Designing a minibinder against ADP-ribose pyrophosphatase

The starting design is a 94-residue helical minibinder that rests its second and third helices against ADP-ribose pyrophosphatase from an Elusimicrobiota bacterium. All structures and outcomes here are computed predictions, untested by experiment.

Target sequence: MSLTPGLAAGNWPERFSVRAYGLLLRDGKALMARSRFKGKTFVNFPGGGVEVGEAPVEALKREFREETGVEASVGPLIYASHGLHVSGQVPLQLVSLFWEVTVAGEPRLEGNGDDVVHNFWCALADAPRLEMFSADLEFLEWRLRHG

Starting binder sequence: SLKLFKLLEPQKRLVIVLVLMDELFAKYNLLVDDSVYDEVLDKFEKTGKVDPEELFKRIRERLKSDEDKKKLDKVKEEMYKEIEEKAEEELKKQ

Backbone model:
């Protein structure tokens, strides 16, 4: 019956959210974002939620530009979440998709004046030490084993 | 000290400190409370200032273990070195 601790407590999510994220690598470092939501900060890859009527690649490009100031060229899909992930902040079950991306120019490190506090470059080997959301950590750990 | 850093626009100084916080806390495996980021941002919104010395004093007051305090000392030492390097890079864009 209980598949995860939060679900066992009767806090079953009522909706799905599909998330589209980009892995931008330069000189062995990935671009990461520190965001703030409901009084908590966390680290994730740039990207965000897919809206109804929007393709996942469209969502990735839109969110990436808003968060970094540059347009992403979207490459292959690398990974889709294997595990069950539930937001700790809202009752959402998450399906996260990760693409390779490239950009021309330099991503902005300043935040977007909204949910993103700042962006930064982090070596993939160091990134598991950051306070990452569970789906992003799952992808990162997979990437480190297979990359 | 911090000569080049002090020449930067306030927003650039803020971003450099925040970026280095994340990079170096990860490097040295030092976890700090999320409220540290809120305090830095709030102080900046009210005063336009970010002061690394005051930041490290505030973080140290929150740490409970001697091991974490030693990690913080290493982070501080490296941050002061890295701040000037990043400031030099930023000033070259002008």
């Amino acid at each position: 019956m209980s598949l995860t601790p939060g679900l066992a407590a009767g806090n079953w999510p009522e909706r799905f959210s599909v998330r589209a994220y980009g892995l931008l690598l330069r000189d062995g470092k990935a671009l990461m974002a520190r965001s703030r939501f409901k009084g908590k900060t966390f680290v994730n890859f740039p990207g965000g939620g897919v809206e109804v009527g929007e393709a996942p690649v469209e969502a990735l490009k839109r969110e990436f530009r808003e968060e970094t100031g540059v347009e992403a060229s979207v490459g292959p899909l690398i990974y889709a979440s294997h595990g069950l992930h539930v937001s700790g902040q809202v009752p959402l079950q998450l399906v996260s998709l990760f693409w390779e991306v490239t950009v021309a120019g330099e991503p902005r490190l300043e935040g977007n004046g909204d949910d993103v506090v700042h962006n930064f470059w982090c070596a993939l080997a160091d990134a598991p030490r950051l306070e990452m959301f569970s789906a992003d950590l799952e992808f990162l750990e997979w990437r480190l084993r297979h990359g | 000290s911090l000569k080049l850093f002090k020449l930067l626009e306030p927003q650039k100084r803020l971003v450099i400190v925040l970026v280095l916080m994340d990079e170096l806390f990860a490097k040295y495996n030092l976890l700090v409370d999320d409220s540290v980021y809120d305090e830095v941002l709030d102080k900046f919104e009210k005063t336009g200032k970010v002061d690394p010395e005051e930041l490290f004093k505030r973080i140290r007051e929150r740490l409970k273990s001697d091991e974490d305090k030693k990690k913080l000392d290493k982070v501080k030492e490296e941050m002061y070195k890295e701040i000037e390097e990043k400031a030099e890079e930023e000033l070259k864009k002008q």

Along binder helix 2, Lys12 and Val15 meet target Glu110, while Leu18, Val19, Asp22 and Glu23 cover target His118 and Phe120. Binder Asp22 also forms a salt bridge with target Arg34, and binder Ala26 and Asn29 reach target Arg129. On binder helix 3, Asp34, Tyr37, Asp38 and Leu41 face target Arg34, Arg36, Thr41 and Val117, with Asp34 close to the like charge of target Glu131.

Every replacement is in the binder, and each candidate is built on and compared with the best design so far.

1. Q: How does a candidate with p.Val19Leu in helix 2 and p.Leu41Trp in helix 3 fare?
A: It scores below the starting design. Binder Val19 lies against target His118 and Phe120, and binder Leu41 against target Arg36 and Val117. With both enlarged, the binder cannot be placed reliably. Crowding is a possible cause.

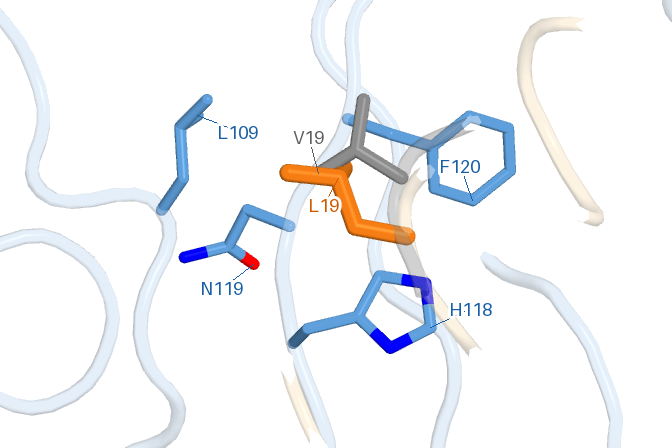
Binder p.Val19Leu near target His118 and Phe120, with the old side chain gray, the new one orange and target residues blue. Each close-up shows one of several predicted models, with close polar atoms joined by dashes; the text counts only contacts that most of the models share.

2. Q: What follows from p.Leu18Phe, p.Val19Arg and p.Glu23Gln, all in helix 2?
A: The candidate is predicted to bind worse. The original residues cover target His118 and Phe120, and the new ones yield no dependable binding arrangement. A bulky ring or an added charge may suit this patch poorly, but the effects cannot be separated.

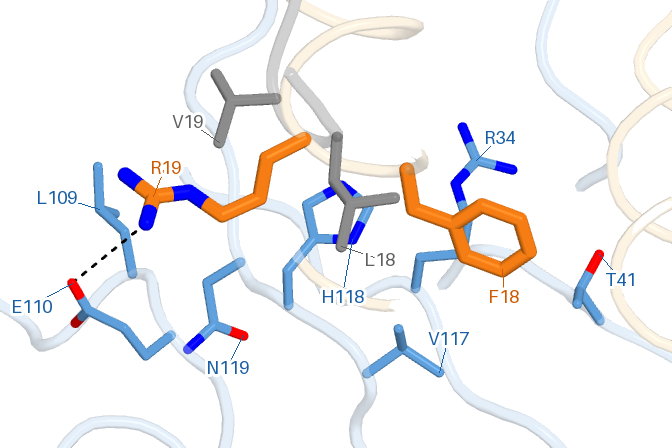
Binder p.Leu18Phe and p.Val19Arg near target Glu110, Val117 and His118.

3. Q: What about p.Gln11Lys in helix 2 with p.Leu31Phe in the following loop?
A: The modelled interface improves, and both are carried forward. Binder Gln11 grazes target Glu110, whereas Lys11 has no lasting partner. Binder Leu31 brushes target Arg129, and Phe31 brushes target Glu131. Such faint contacts do not explain the gain.

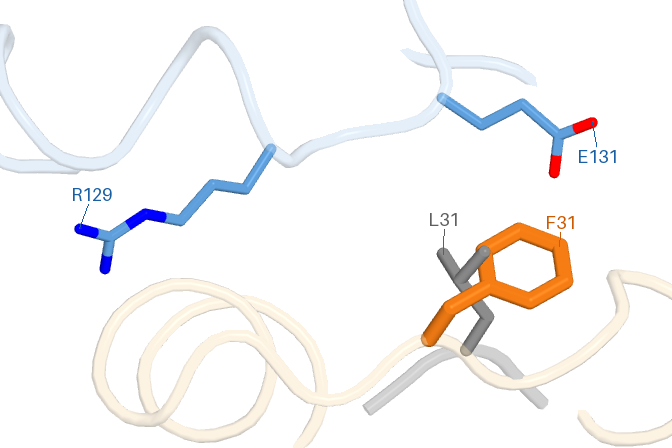
Binder p.Leu31Phe beside target Arg129 and Glu131.

4. Q: What is the effect of p.Leu18Thr and p.Asp22Glu in helix 2?
A: The candidate scores about level and is not kept. Binder Thr18 hydrogen-bonds to target His118 but gives up leucine's packing. Binder Glu22 retains aspartate's salt bridge to target Arg34 and hydrogen bond to His118. Helix 3 gains contacts while binder Val19 and Ala26 lose some, which may balance out.

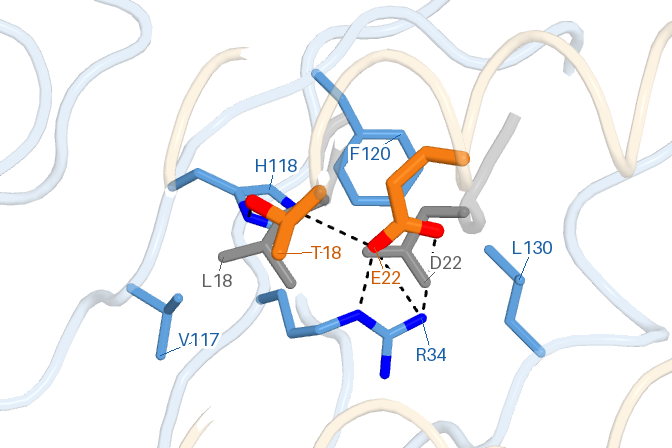
Binder p.Asp22Glu and p.Leu18Thr near target Arg34, His118 and Phe120.

5. Q: How do p.Ala26Pro, late in helix 2, and p.Leu55Ile in helix 4 compare?
A: This candidate scores above the best design so far and replaces it. Like alanine, binder Pro26 rests on target Asp126 and Leu130, and it also reaches Cys122. Binder Asn29 and Asp34 gain polar contacts, though binder Asp38 loses its salt bridge to target Arg36. Position 55 stays off the interface, so proline's compact ring is the likelier, though unproven, contributor.

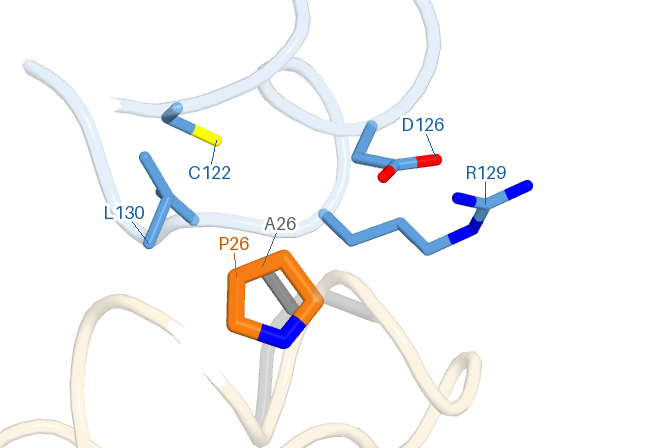
Binder p.Ala26Pro beside target Cys122, Asp126 and Leu130.

6. Q: What does p.Asp34Ser in helix 3 do by itself?
A: The candidate is predicted to bind better, and serine stays. Binder Asp34 has a salt bridge to target Arg34 but sits near the negative target Glu131. Ser34 hydrogen-bonds to both and keeps the backbone bond to Glu131. Removing the repulsion apparently outweighs losing the salt bridge.

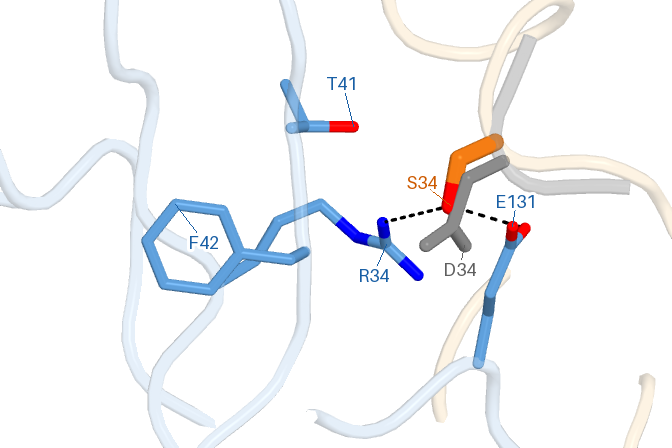
Binder p.Asp34Ser with target Arg34 and Glu131.

7. Q: What happens with p.Glu23Lys, p.Pro26Arg and p.Lys27Met in helix 2?
A: The result is far below the best design so far. Binder Glu23 and Lys27 only skim the target, while Pro26 nestles against target Cys122, Asp126 and Leu130. The candidate has no trustworthy placement. A long arginine may not fit proline's niche, though any of the replacements could contribute.

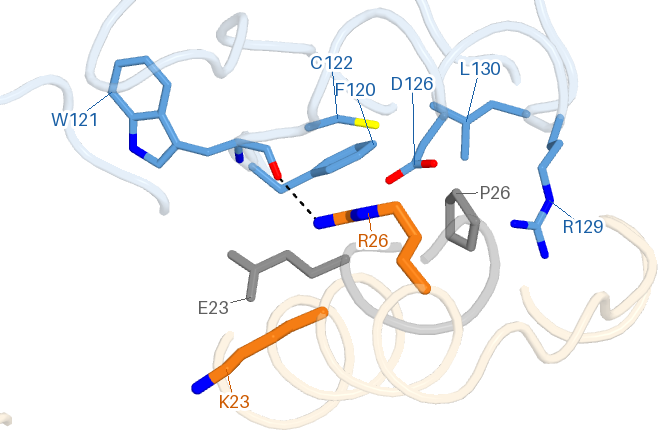
Binder p.Pro26Arg and p.Glu23Lys near target Phe120, Cys122, Asp126 and Leu130.

8. Q: How does p.Asn29Trp in the loop fare alongside p.Ser34Lys in helix 3?
A: The modelled interface deteriorates. Binder Trp29 still leans on target Arg129 but lacks asparagine's hydrogen bond. Binder Lys34 loses serine's side-chain bonds to target Arg34 and Glu131 and forms no salt bridge with Glu131. Its charge may be unwelcome so near an arginine.

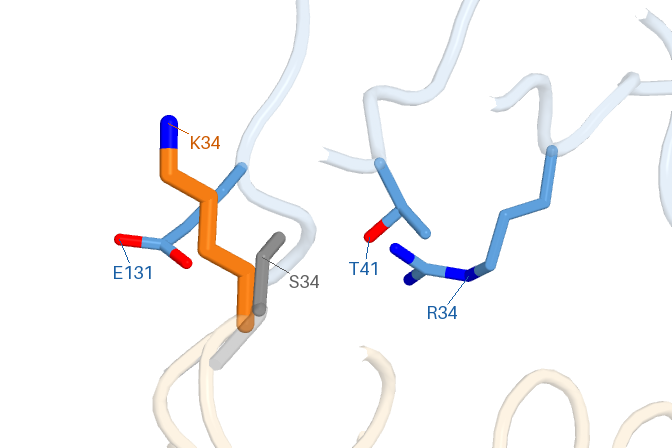
Binder p.Ser34Lys near target Arg34, Thr41 and Glu131.

9. Q: What comes of p.Leu18Tyr in helix 2 with p.Asp33Arg in the loop?
A: The candidate is predicted to bind much worse. Binder Tyr18 extends leucine's contact with target His118 to Val117, and binder Arg33 turns a repulsion with target Glu131 into a salt bridge. However, binder Leu41 leaves target Val117, and binder Asp42 loses its salt bridge to target Arg36. The local gains may come at the cost of displacing helix 3.

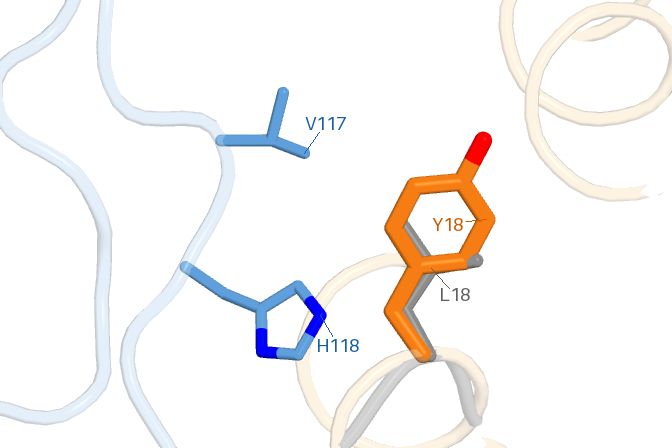
Binder p.Leu18Tyr beside target Val117 and His118.

10. Q: And p.Pro26Ile in helix 2 with p.Phe31Leu in the loop?
A: This pair scores far below the best design so far. Binder Ile26 touches the same target Cys122, Asp126 and Leu130 but loses proline's backbone bond to Arg129. Binder Leu31 no longer grazes target Glu131, and binder Ser34 loses bonds to target Arg34 and Glu131. Either replacement may shift the turn between the helices.

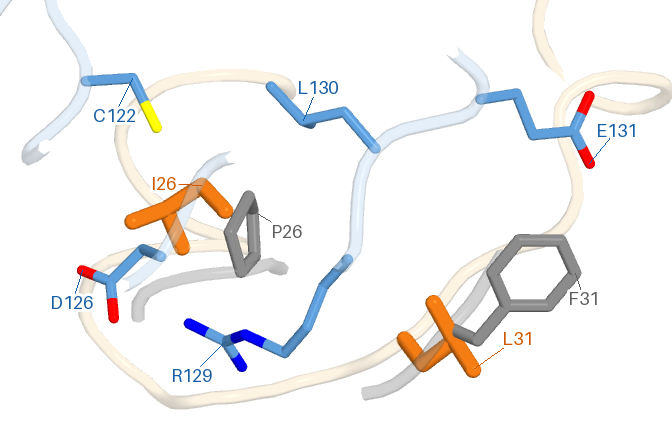
Binder p.Pro26Ile and p.Phe31Leu near target Asp126, Arg129, Leu130 and Glu131.

11. Q: What results from p.Val19Leu in helix 2 with p.Ser34Asn in helix 3?
A: Predicted binding is essentially unchanged, and neither is adopted. Binder Leu19 meets target Leu109 and His118 as valine does, which suggests that tryptophan was the greater problem in candidate 1. Binder Asn34, neutral and polar like serine, bonds to target Arg34 and Glu131 and adds the Thr41 backbone, while binder Leu18 and Pro26 lose contacts.

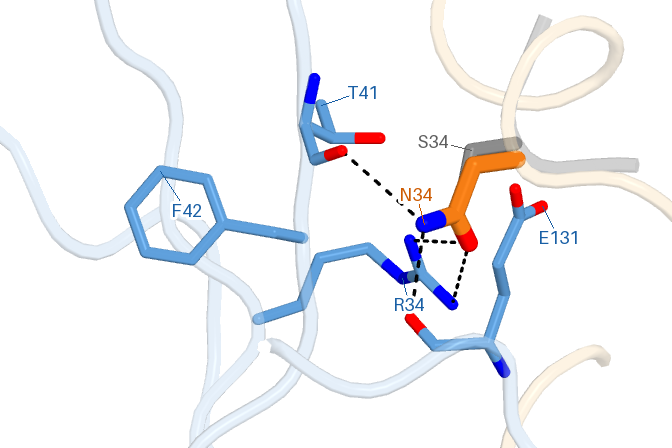
Binder p.Ser34Asn near target Arg34, Thr41 and Glu131.

12. Q: How do p.Lys27Glu in helix 2 and p.Asp33Pro in the loop perform?
A: The modelled interface improves, and both are retained. Binder Lys27 only brushes target Asp126, whereas Glu27 forms a salt bridge with target Lys29. Binder Pro33 removes a negative charge near target Glu131, and binder Glu23 now engages target Phe120 and the Trp121 backbone. Better charge matching at either position could be responsible.

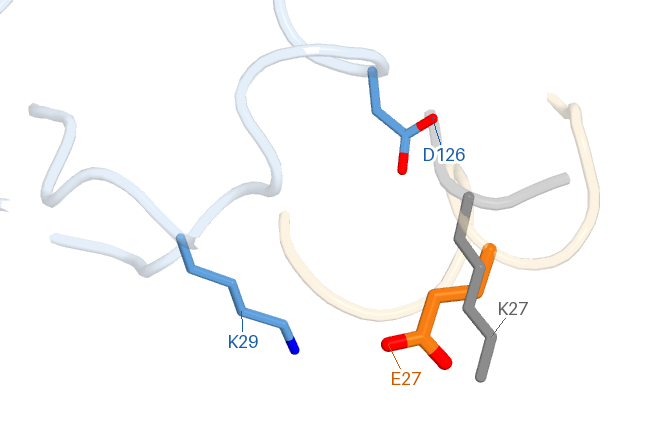
Binder p.Lys27Glu with target Lys29 and Asp126.

13. Q: What about p.Asn29Gly in the loop, with p.Phe56Met and p.Ile59Val in helix 4?
A: The candidate scores above the best design so far and takes its place. Binder Gly29 gives up asparagine's hydrogen bond to target Arg129, and positions 56 and 59 have no steady target partner before or after. Binder Tyr37 gains target Thr41, while binder Pro26 leaves target Asp126. These contacts hardly explain the gain, which may reflect an easier turn or altered internal packing.

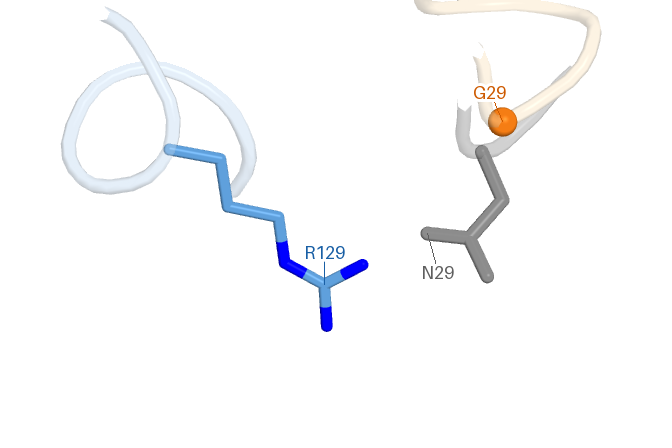
Binder p.Asn29Gly near target Arg129.

14. Q: What does p.Asp22Gly in helix 2 do alone?
A: Predicted binding becomes much worse. Binder Asp22 pairs with target Arg34, hydrogen-bonds to His118 and rests on Phe120, whereas glycine only skims the surface. Binder Lys12 also loses target Glu110, and binder Val19 loses target His118. The acidic side chain appears to anchor the helix, which glycine may also destabilize.

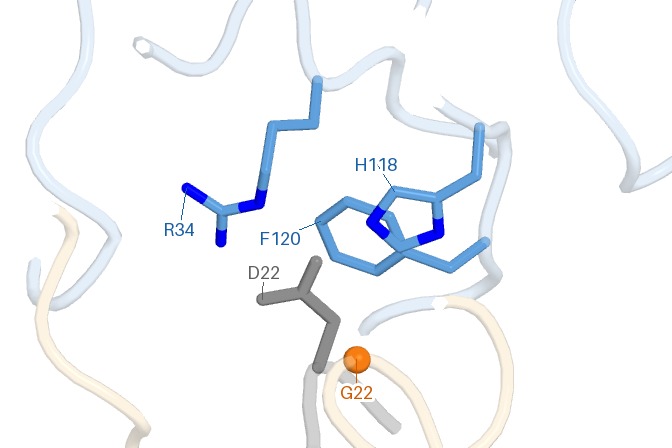
Binder p.Asp22Gly near target Arg34, His118 and Phe120.

15. Q: What is the effect of p.Lys70Glu and p.Glu77Lys in helix 5?
A: The candidate scores about the same and is set aside. Neither binder position holds a target contact before or after, and the swap preserves net charge, so little effect is plausible.

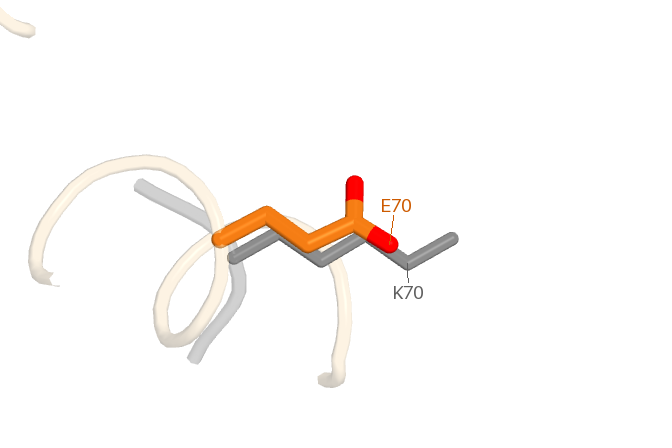
Binder p.Lys70Glu, with no target residue close enough to draw.

16. Q: How does p.Lys12Pro fare together with p.Asp22Glu, both in helix 2?
A: The modelled interface deteriorates sharply. Binder Pro12 loses lysine's salt bridge to target Glu110, while binder Glu22 keeps the links to target Arg34, His118 and Phe120. Glutamate was tolerated in candidate 4, so proline is the likelier cause, through the lost charge pair or a distorted helix.

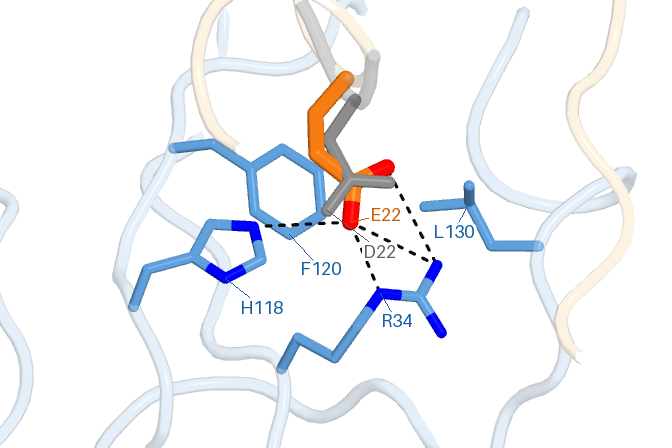
Binder p.Asp22Glu near target Arg34, His118 and Phe120.

17. Q: What follows from p.Ser34Thr and p.Leu41Asp in helix 3?
A: The candidate scores below the best design so far. Binder Thr34 still bonds to target Glu131 but not to Arg34. Binder Asp41 makes a salt bridge with target Arg36 but gives up leucine's packing on Arg36 and Val117. The new charge pair apparently cannot offset these losses.

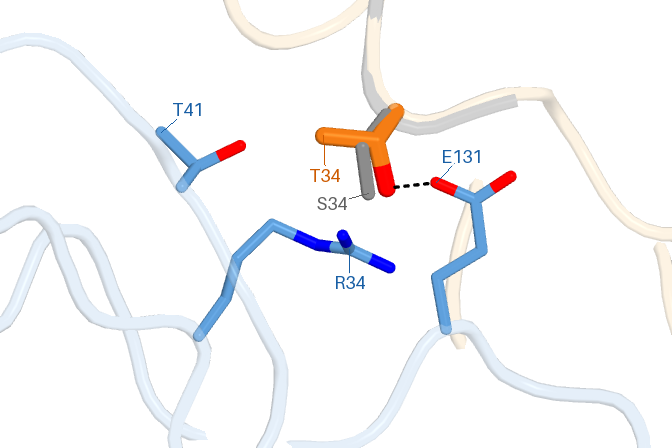
Binder p.Ser34Thr near target Arg34, Thr41 and Glu131.

18. Q: What happens with p.Ser34Ala and p.Leu41Ala in helix 3?
A: The candidate is predicted to bind worse. Binder Ala34 touches target Glu131 but loses serine's hydrogen bonds, and binder Ala41 reaches target Arg36 but not Val117. Binder Phe31 also leaves target Leu130. The missing hydroxyl, the shorter hydrophobic side chain or both may account for the decline.

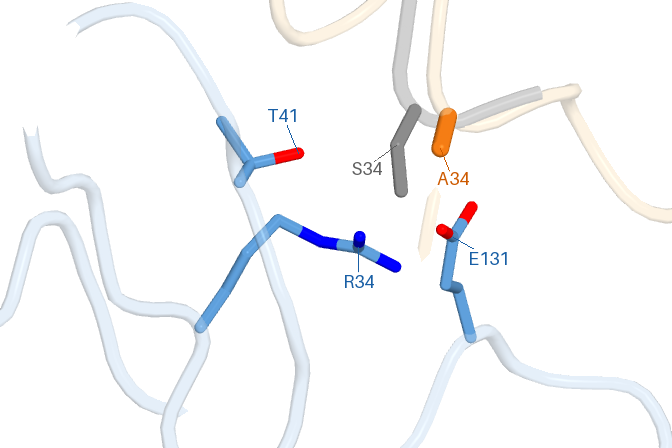
Binder p.Ser34Ala near target Arg34, Thr41 and Glu131.

The best design overall is candidate 13, which scores far above the start and has a confidently predicted interface. It carries p.Gln11Lys, p.Ala26Pro, p.Lys27Glu, p.Asn29Gly, p.Leu31Phe, p.Asp33Pro, p.Asp34Ser, p.Leu55Ile, p.Phe56Met and p.Ile59Val.

Final binder sequence: SLKLFKLLEPKKRLVIVLVLMDELFPEYGLFVPSSVYDEVLDKFEKTGKVDPEEIMKRVRERLKSDEDKKKLDKVKEEMYKEIEEKAEEELKKQ

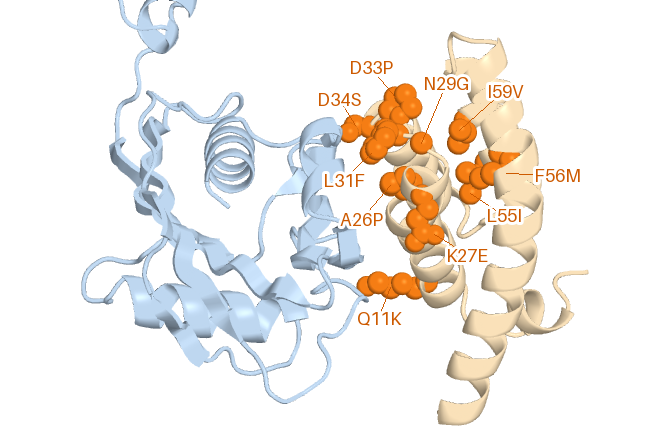
The whole final complex, with the target pale blue, the binder pale orange and side chains that differ from the start as orange spheres.

On binder helix 2, the predictions favor an acid at position 22, facing target Arg34 and His118, with moderately sized side chains at 18 and 19 over target His118. Binder Lys12 pairs with target Glu110, binder Glu23 meets target Phe120 and Trp121, and binder Glu27 pairs with target Lys29. Around the turn, they favor binder Pro26, Gly29, Pro33 and Phe31, the last resting on target Asp126, Arg129 and Leu130.

On binder helix 3, they favor a small, neutral hydrogen-bonding residue at 34 that links target Arg34 and Glu131, and leucine at 41 against target Arg36 and Val117. Binder Tyr37 and Asp38 hold target Thr41, while binder Asp42 and Glu45 pair with target Arg36.

The predictions argue against glycine at binder position 22 and aspartate at 34, each judged from a single replacement. Less certainly, because they were tried in combinations, they discourage proline at 12, aromatic rings at 18, arginine or isoleucine at 26, lysine at 34, and tryptophan, aspartate or alanine at 41.